# Mutations of a nanobody against a DUF1643 domain-containing protein

A binder at this site must accommodate charged, polar and greasy groups in close succession. The target, a DUF1643 domain-containing protein from Actinomycetota, presents arginine and aspartate on its strands beside helical surface bearing leucine, serine, threonine and glutamine. Covering such a surface displaces water, so buried polar groups need new partners. All structures and binding effects described here are computed, not measured.

Target sequence: MAVNQLRLLAVLLNPPRSTSGARTLGAVQRAAAVLGFGDLTIANLFADRTMDVIELNHLDSHSPWPANQSQIATQLSLADGVLAGWGVAGASGAFRCERARRAQWLYTAAAAAGHETIWMVGGEPRHPSRWHQFVADAHGRTPGGSFEERLAHVLVAVPTPAPAAGRTPLPAAVSPRAQLGEKRPTRPVARSL

Starting nanobody, numbered sequentially along its chain: QVQLVESGGGLVQAGGSLRLSCAASGSISGINIMGWYRQAPGKQRELVAAIYSGDRIKYADSVKGRFTISRDNAKNTVYLQMNSLKPGDTAVYYCNLDQNVNGIPDLYWGQGTQVTVSS

Co-folded model of the target and the binder:
Amino acid sequence: MAVNQLRLLAVLLNPPRSTSGARTLGAVQRAAAVLGFGDLTIANLFADRTMDVIELNHLDSHSPWPANQSQIATQLSLADGVLAGWGVAGASGAFRCERARRAQWLYTAAAAAGHETIWMVGGEPRHPSRWHQFVADAHGRTPGGSFEERLAHVLVAVPTPAPAAGRTPLPAAVSPRAQLGEKRPTRPVARSL
Amino acid sequence: QVQLVESGGGLVQAGGSLRLSCAASGSISGINIMGWYRQAPGKQRELVAAIYSGDRIKYADSVKGRFTISRDNAKNTVYLQMNSLKPGDTAVYYCNLDQNVNGIPDLYWGQGTQVTVSS
């Protein structure tokens, strides 16, 4: 009767330009499948495309951050897992600070919604456009494999922050999803009544 | 594209019951989530209960054991049976449809229905 309706929420940086959106969506869909989620939805920390942080006063001109926060909070409450992929590099100082501020809000909001971990490629919120490069054979002499097999080895469940103490050092990552084709290991909380 | 019509709110004494209904019409995907959120004055909107098109159910801790969500897929209608109501349940209750079109979120909200629980 029930079809796999476990939902992954992927929180990315901003809406994609033209054709890059299809590649980003495809990569996140493959991560969802590797992790055992049958449903996927996407949110962005920034509602408008941002080329550079030179002009912060132009951020979110059409969809203010508080409205975006409200939508993301709704998506967090309905998700069974969360993946972070808003990027780790390439930002100027002011934009990098704003991205970090919004990311900190996201971690707190995810914890408040009951998410004990957030999925990350390589333990950091790497943008999906960078995942193929991150796992590419050219950098490692590591044994080859499909993109999905390599991705499965580097997807890390990073704990959400502790409420009172701020950030607690994260435990060493464990990759329980080395076997493709196995069941969906998802969060136990999402499966309990 | 999608319209949500809530009904069933009102005034009730503590310990009483109410049943909320929300009918969805329009272009509704086969994979979706319907649910109830509530917002009391001066507070953030919070999830009360959600039901997935595959019958999976999620409740806020504060309402478990007292509230029951159910769904009639043929009518695209979701119900919230609220029993053992407390003054703290007083809020505007909003119906929500969360449908996903090729990974792109598509969210709809009802106008809200007031529930007032007197002590």

All mutations are in the nanobody. Each mutant is made from, and compared with, the best design so far, called the parent.

## R56V/K58Q/L107H

Provided R56V/K58Q/L107H is present, the nanobody's hold on the target is predicted to loosen greatly. In the parent's CDR2, R56 forms a salt bridge with target D80 and K58 hydrogen-bonds to the backbone of target S77, while L107 in CDR3 rests against target Q71. The mutant cannot be placed reliably. Losing both positive charges may matter, but the three effects cannot be separated.

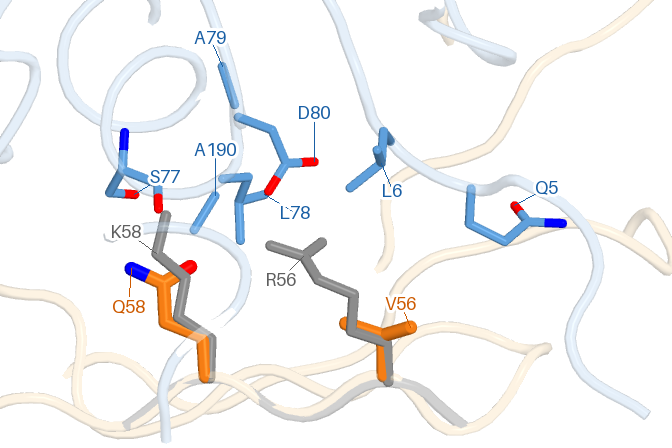
R56V and K58Q laid onto the parent's pose near target S77 and D80, with old side chains gray, new ones orange and target residues blue. Only one of the repeated predictions is pictured each time, with dashes for its possible hydrogen bonds; a bond that most other predictions lack is treated as absent in the text.

## N100Y

For N100Y, the model expects binding to fall steeply. N100 in CDR3 lies against target T41 and hydrogen-bonds to target D39 and the L40 backbone. No dependable pose emerges with tyrosine, whose ring probably cannot fit where the small amide meets the strand.

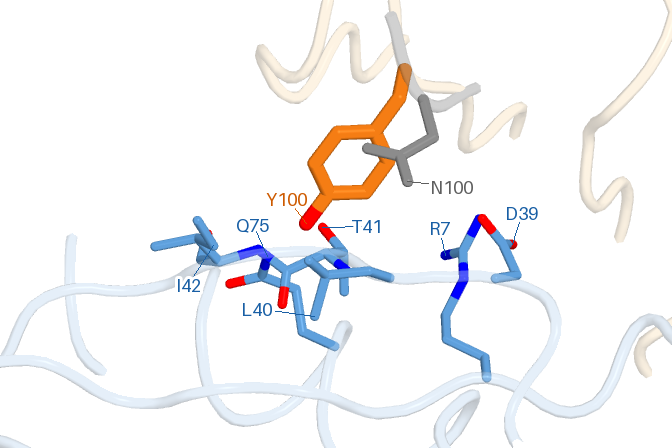
N100Y laid onto the parent's pose near target D39, L40 and T41.

## I33V/Y52M/G54Y

What I33V/Y52M/G54Y produces in the model is much weaker binding. The parent's I33 (CDR1) covers target R7 and L78. In CDR2, Y52 hydrogen-bonds to the target L78 backbone and G54 grazes target Q5. Methionine lacks tyrosine's hydroxyl, and a ring at 54 needs room, but the mutant's placement is too uncertain to assign a cause.

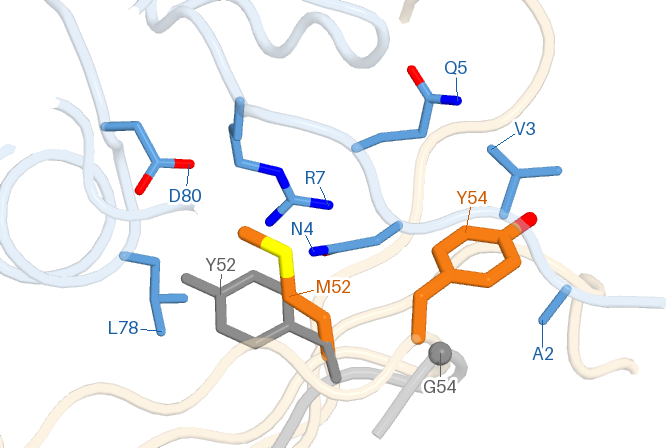
Y52M and G54Y near target Q5, R7 and L78.

## S29F

Predicted affinity after S29F is sharply reduced. Neither serine nor phenylalanine at this CDR1 position keeps contact with the target. The nanobody nevertheless moves, and its framework residue Y37 loses a hydrogen bond to target S77, suggesting an indirect effect through loop conformation.

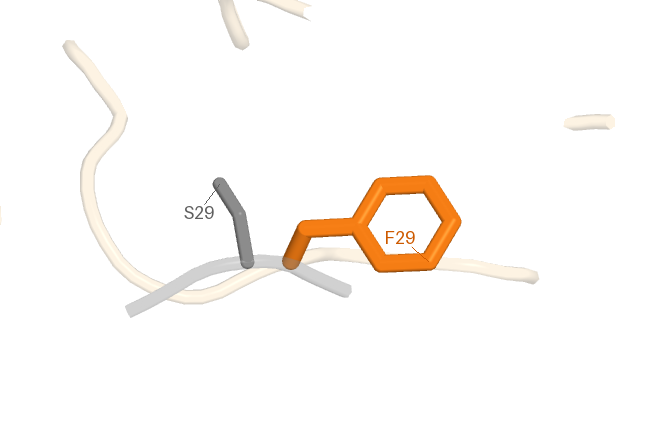
S29F, with no target residue near enough to draw.

## P105D

Taken on its own, P105D appears in the model to disfavor binding strongly. P105 in CDR3 only brushes target T41, I42, Q71 and Q75, yet the mutant finds no trustworthy pose. Aspartate may both relax a loop that proline stiffens and bring an unpartnered charge to the interface.

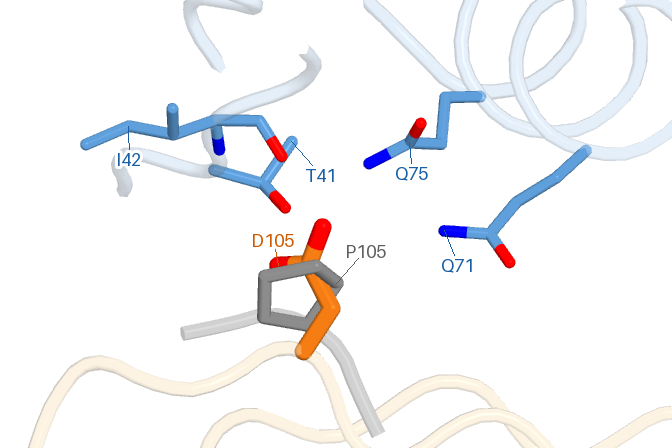
P105D laid onto the parent's pose near target T41, I42, Q71 and Q75.

## D98Y

Provided D98Y is present, the predicted hold loosens greatly. D98 in CDR3 forms a salt bridge with target R7 and touches target L78. With tyrosine, the nanobody docks differently, the new residue meeting target L6 and G36 and hydrogen-bonding to the L35 backbone. The charge pair plausibly helps fix the original orientation.

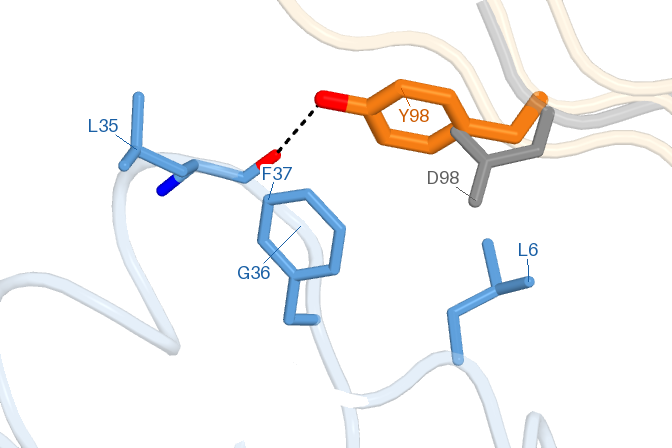
D98Y near target L6, L35 and G36, with the parent laid onto the new pose.

## I31V/I33Y/N96T

For I31V/I33Y/N96T, the model expects binding to fall. Y33 covers target R7 and L78 as isoleucine does, while positions 31 (CDR1) and 96 (CDR3) lose their faint contacts. The nanobody resettles, gaining a hydrogen bond from its N32 to target R7 but losing the D98 salt bridge, an exchange that may be unfavorable.

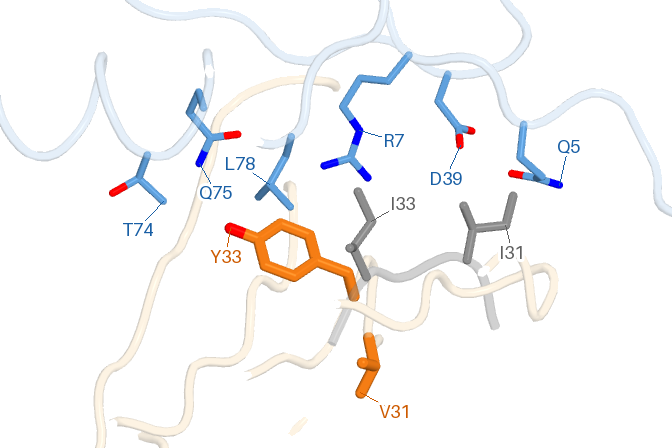
I31V and I33Y near target Q5, R7, D39 and L78.

## G103E

What G103E produces is weaker predicted binding. The CDR3 glycine barely reaches the target, whereas glutamate lies against target L25 and L40 and makes a backbone-to-backbone hydrogen bond with I42. A carboxylate beside leucines is probably costly to desolvate, and the accompanying movement breaks the bond from nanobody Y37 to target S77.

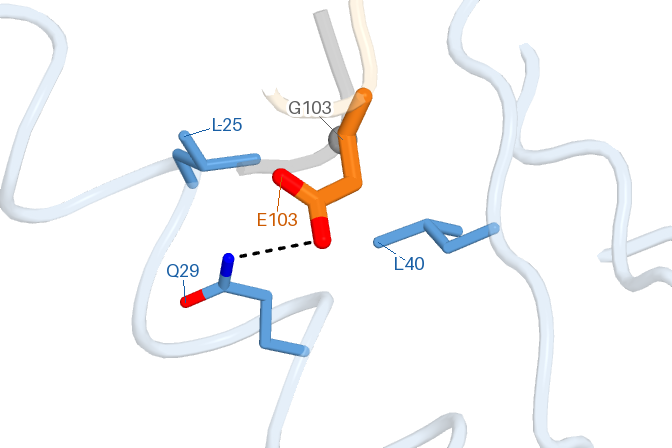
G103E near target L25, Q29 and L40.

## D98W/N100R/G103Y

Predicted affinity after D98W/N100R/G103Y is greatly reduced. These CDR3 mutations remove the acid paired with target R7, replace the amide bonded to target D39 and L40, and add bulk at all three positions. No credible complex results; crowding and lost polar partners could both contribute.

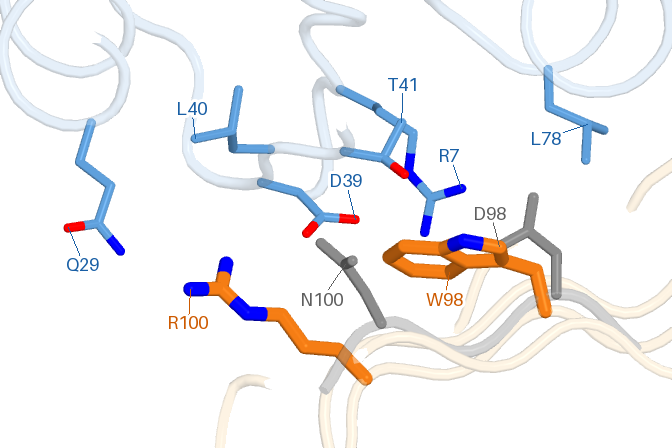
D98W and N100R laid onto the parent's pose near target R7, D39, L40 and L78.

## S53I

Taken on its own, S53I is predicted to disfavor binding strongly. S53 in CDR2 merely skims target Q5, so its contacts do not explain why the mutant lacks a reliable pose. A branched side chain may distort the loop.

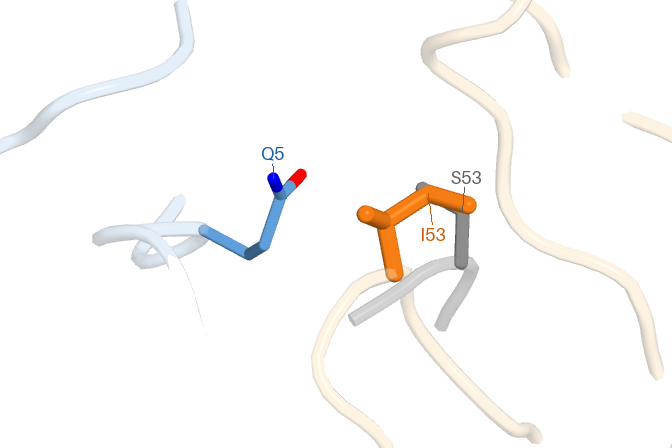
S53I laid onto the parent's pose near target Q5.

## D98N

Provided D98N is present, the hold is expected to loosen. In a slightly altered pose, asparagine still touches target L78 and hydrogen-bonds to target R7 and Q75, but cannot form the salt bridge. Since the two side chains are similar in size, the charge itself seems to matter.

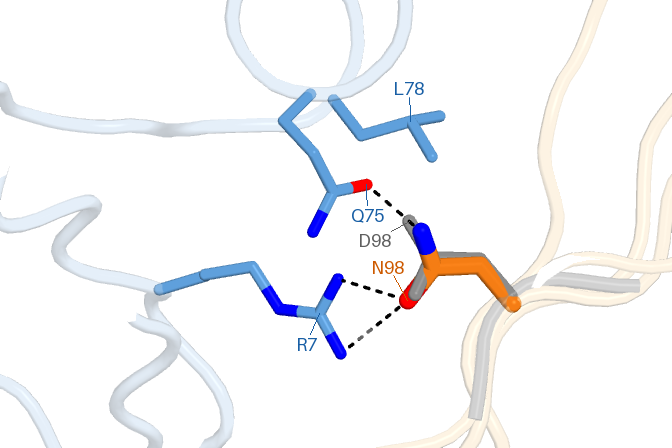
D98N near target R7, Q75 and L78, with the parent laid onto the new pose.

## I31N/I33A/D98E

For I31N/I33A/D98E, the model expects binding to rise substantially. E98 preserves the salt bridge to target R7 and the contact with L78. N31 lies clear of the target, and A33 gives up isoleucine's packing. As the nanobody adjusts, its Y52 settles against target R7 and L78, and its P105 replaces N100 against target T41. A longer acid and a smaller neighbor may permit closer seating, although this mutant isolates neither. It becomes the parent.

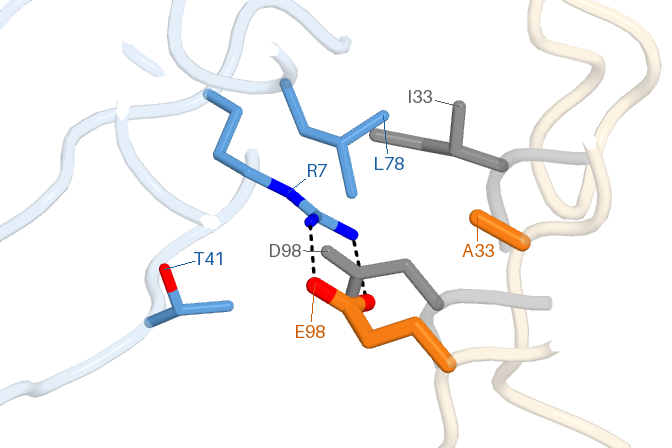
I33A and D98E near target R7, T41 and L78.

## Y52Q/K58I/G103L

What Y52Q/K58I/G103L produces is far weaker modelled binding. Q52 keeps the hydrogen bond to the target L78 backbone but loses the ring's packing against R7 and L78. I58 touches target L78, surrendering lysine's bonds to the S77 and A79 backbone. L103 reaches target L25 and bonds, backbone to backbone, with I42. These gains apparently fail to offset the CDR2 losses.

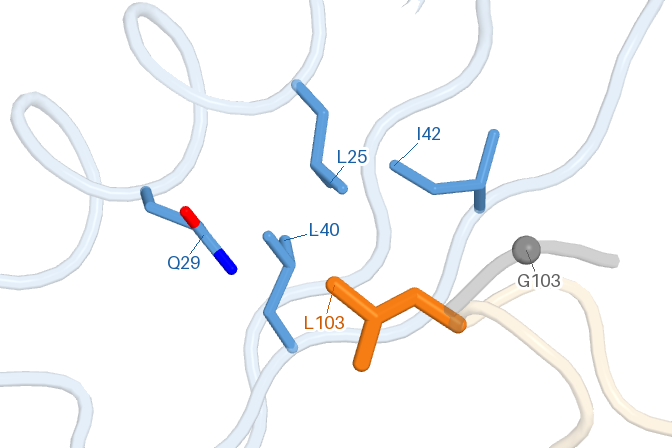
G103L near target L25, L40 and I42.

## S29F with I31N/I33A/D98E

Predicted affinity after S29F on this parent is improved. Position 29 again stays clear of the target, and nanobody E98 loses its contact with target L78, so the contacts do not explain the gain. The reversal suggests that phenylalanine's effect depends on its surroundings, perhaps the altered CDR1. This mutant becomes the parent.

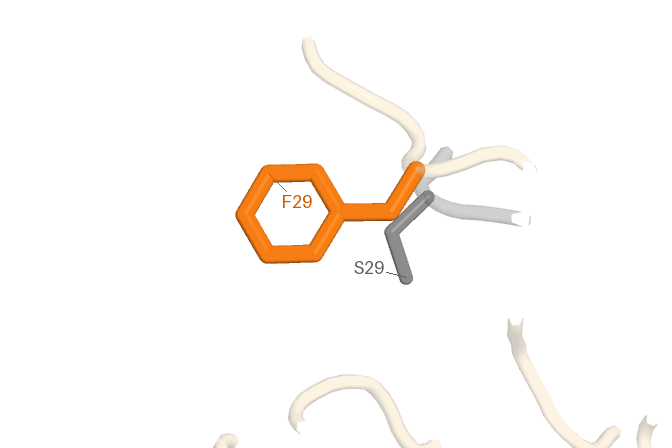
S29F in the triple mutant, with no target residue near enough to draw.

## Y52H/K58Y/P105K

Taken together, Y52H/K58Y/P105K appears in the model to disfavor binding strongly. The nanobody adopts another orientation. H52 hydrogen-bonds to target R7 and D39 instead of the L78 backbone, Y58 lies against target T74 and S77 without lysine's backbone bonds, and K105 retains only a trace of proline's contact with target T41 and Q75. Any of these changes could be responsible.

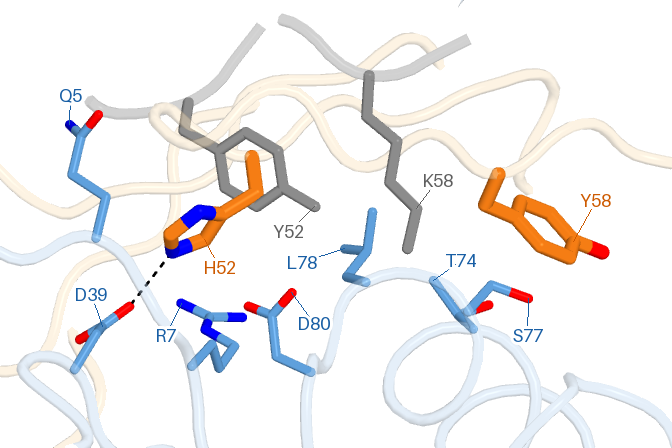
Y52H and K58Y near target R7, D39, T74, S77 and L78.

## E98D

Provided E98D is present, the predicted hold loosens. Aspartate keeps the salt bridge to target R7 and touches L78, but the nanobody moves. Despite new contacts elsewhere, its Y52 comes away from target R7 and its I104 from target I42. Glutamate's extra methylene probably lets the charge pair and this packing coexist.

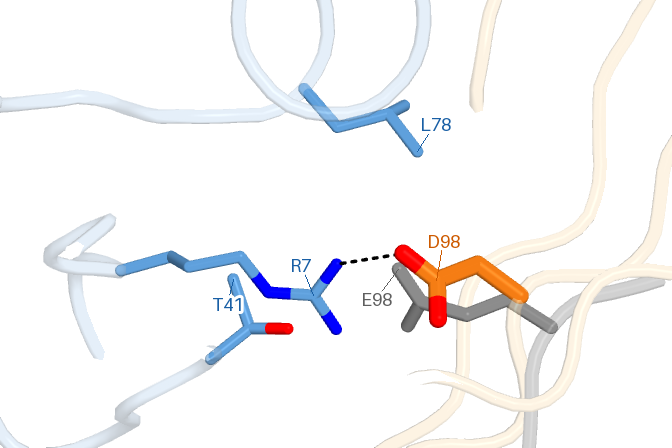
E98D near target R7, T41 and L78.

## V101W

For V101W, the model expects binding to fall. Neither side chain at this CDR3 position engages the target. Nanobody A33 and E98 gain contact with target L78, while I104 again leaves target I42, suggesting that tryptophan disturbs the loop.

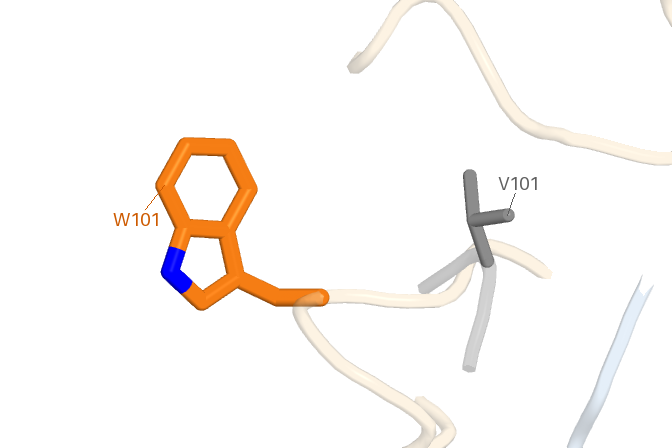
V101W with the parent laid onto the new pose and no target residue near enough to draw.

## N102V/I104H/L107Q

What N102V/I104H/L107Q produces is much weaker predicted binding. The CDR3 contacts change little: position 102 still grazes target L25, H104 meets target I42, and Q107 lies against target Q71 and T74, adding a hydrogen bond to the Q71 backbone. Burying polar groups in place of isoleucine and leucine may be the cost, though no mutation is isolated.

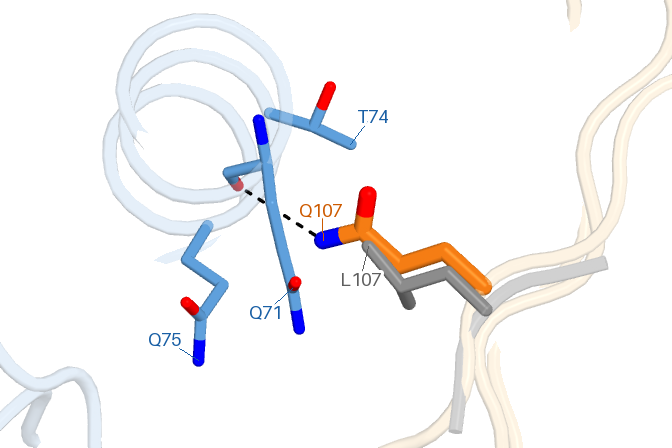
L107Q near target Q71, T74 and Q75.

## The design carrying S29F/I31N/I33A/D98E

The best design overall is S29F/I31N/I33A/D98E, predicted to bind far better than the starting nanobody through a confidently modelled interface.

Final sequence: QVQLVESGGGLVQAGGSLRLSCAASGSIFGNNAMGWYRQAPGKQRELVAAIYSGDRIKYADSVKGRFTISRDNAKNTVYLQMNSLKPGDTAVYYCNLEQNVNGIPDLYWGQGTQVTVSS

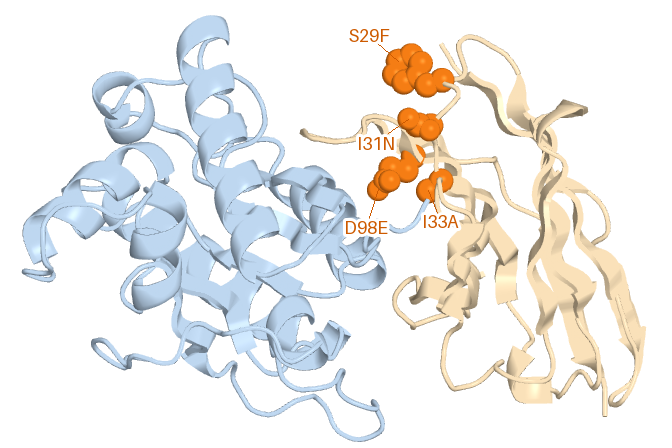
The final complex, with the target pale blue, the nanobody pale orange and side chains that differ from the start as orange spheres.

The predictions favor an acid at nanobody position 98 facing target R7, with glutamate preferred to aspartate in the final background. In CDR2, they favor keeping Y52 against target R7 and L78, R56 paired with target D80, and K58 bonded to the target S77 and A79 backbone, although these were only mutated in combinations.

In CDR3, the favored design has glycine at 103, bonded to the target I42 backbone, and nonpolar side chains beyond it: I104 against target I42, P105 against T41 and Q75, and L107 against Q71 and T74. The nanobody's framework completes the interface, with Y37 and W109 on target T74 and L47 on target S77 and L78. Alanine at 33 and asparagine at 31 accompany the largest predicted gain, and phenylalanine at 29 helps only in the background carrying that triple mutation.

The predictions argue against neutralizing position 98, adding bulk at 53, 100 or 101, introducing acids at 103 or 105, and making the nonpolar CDR3 contacts polar. Additional contacts seem to count for little when they displace the R7 salt bridge or the packing around it.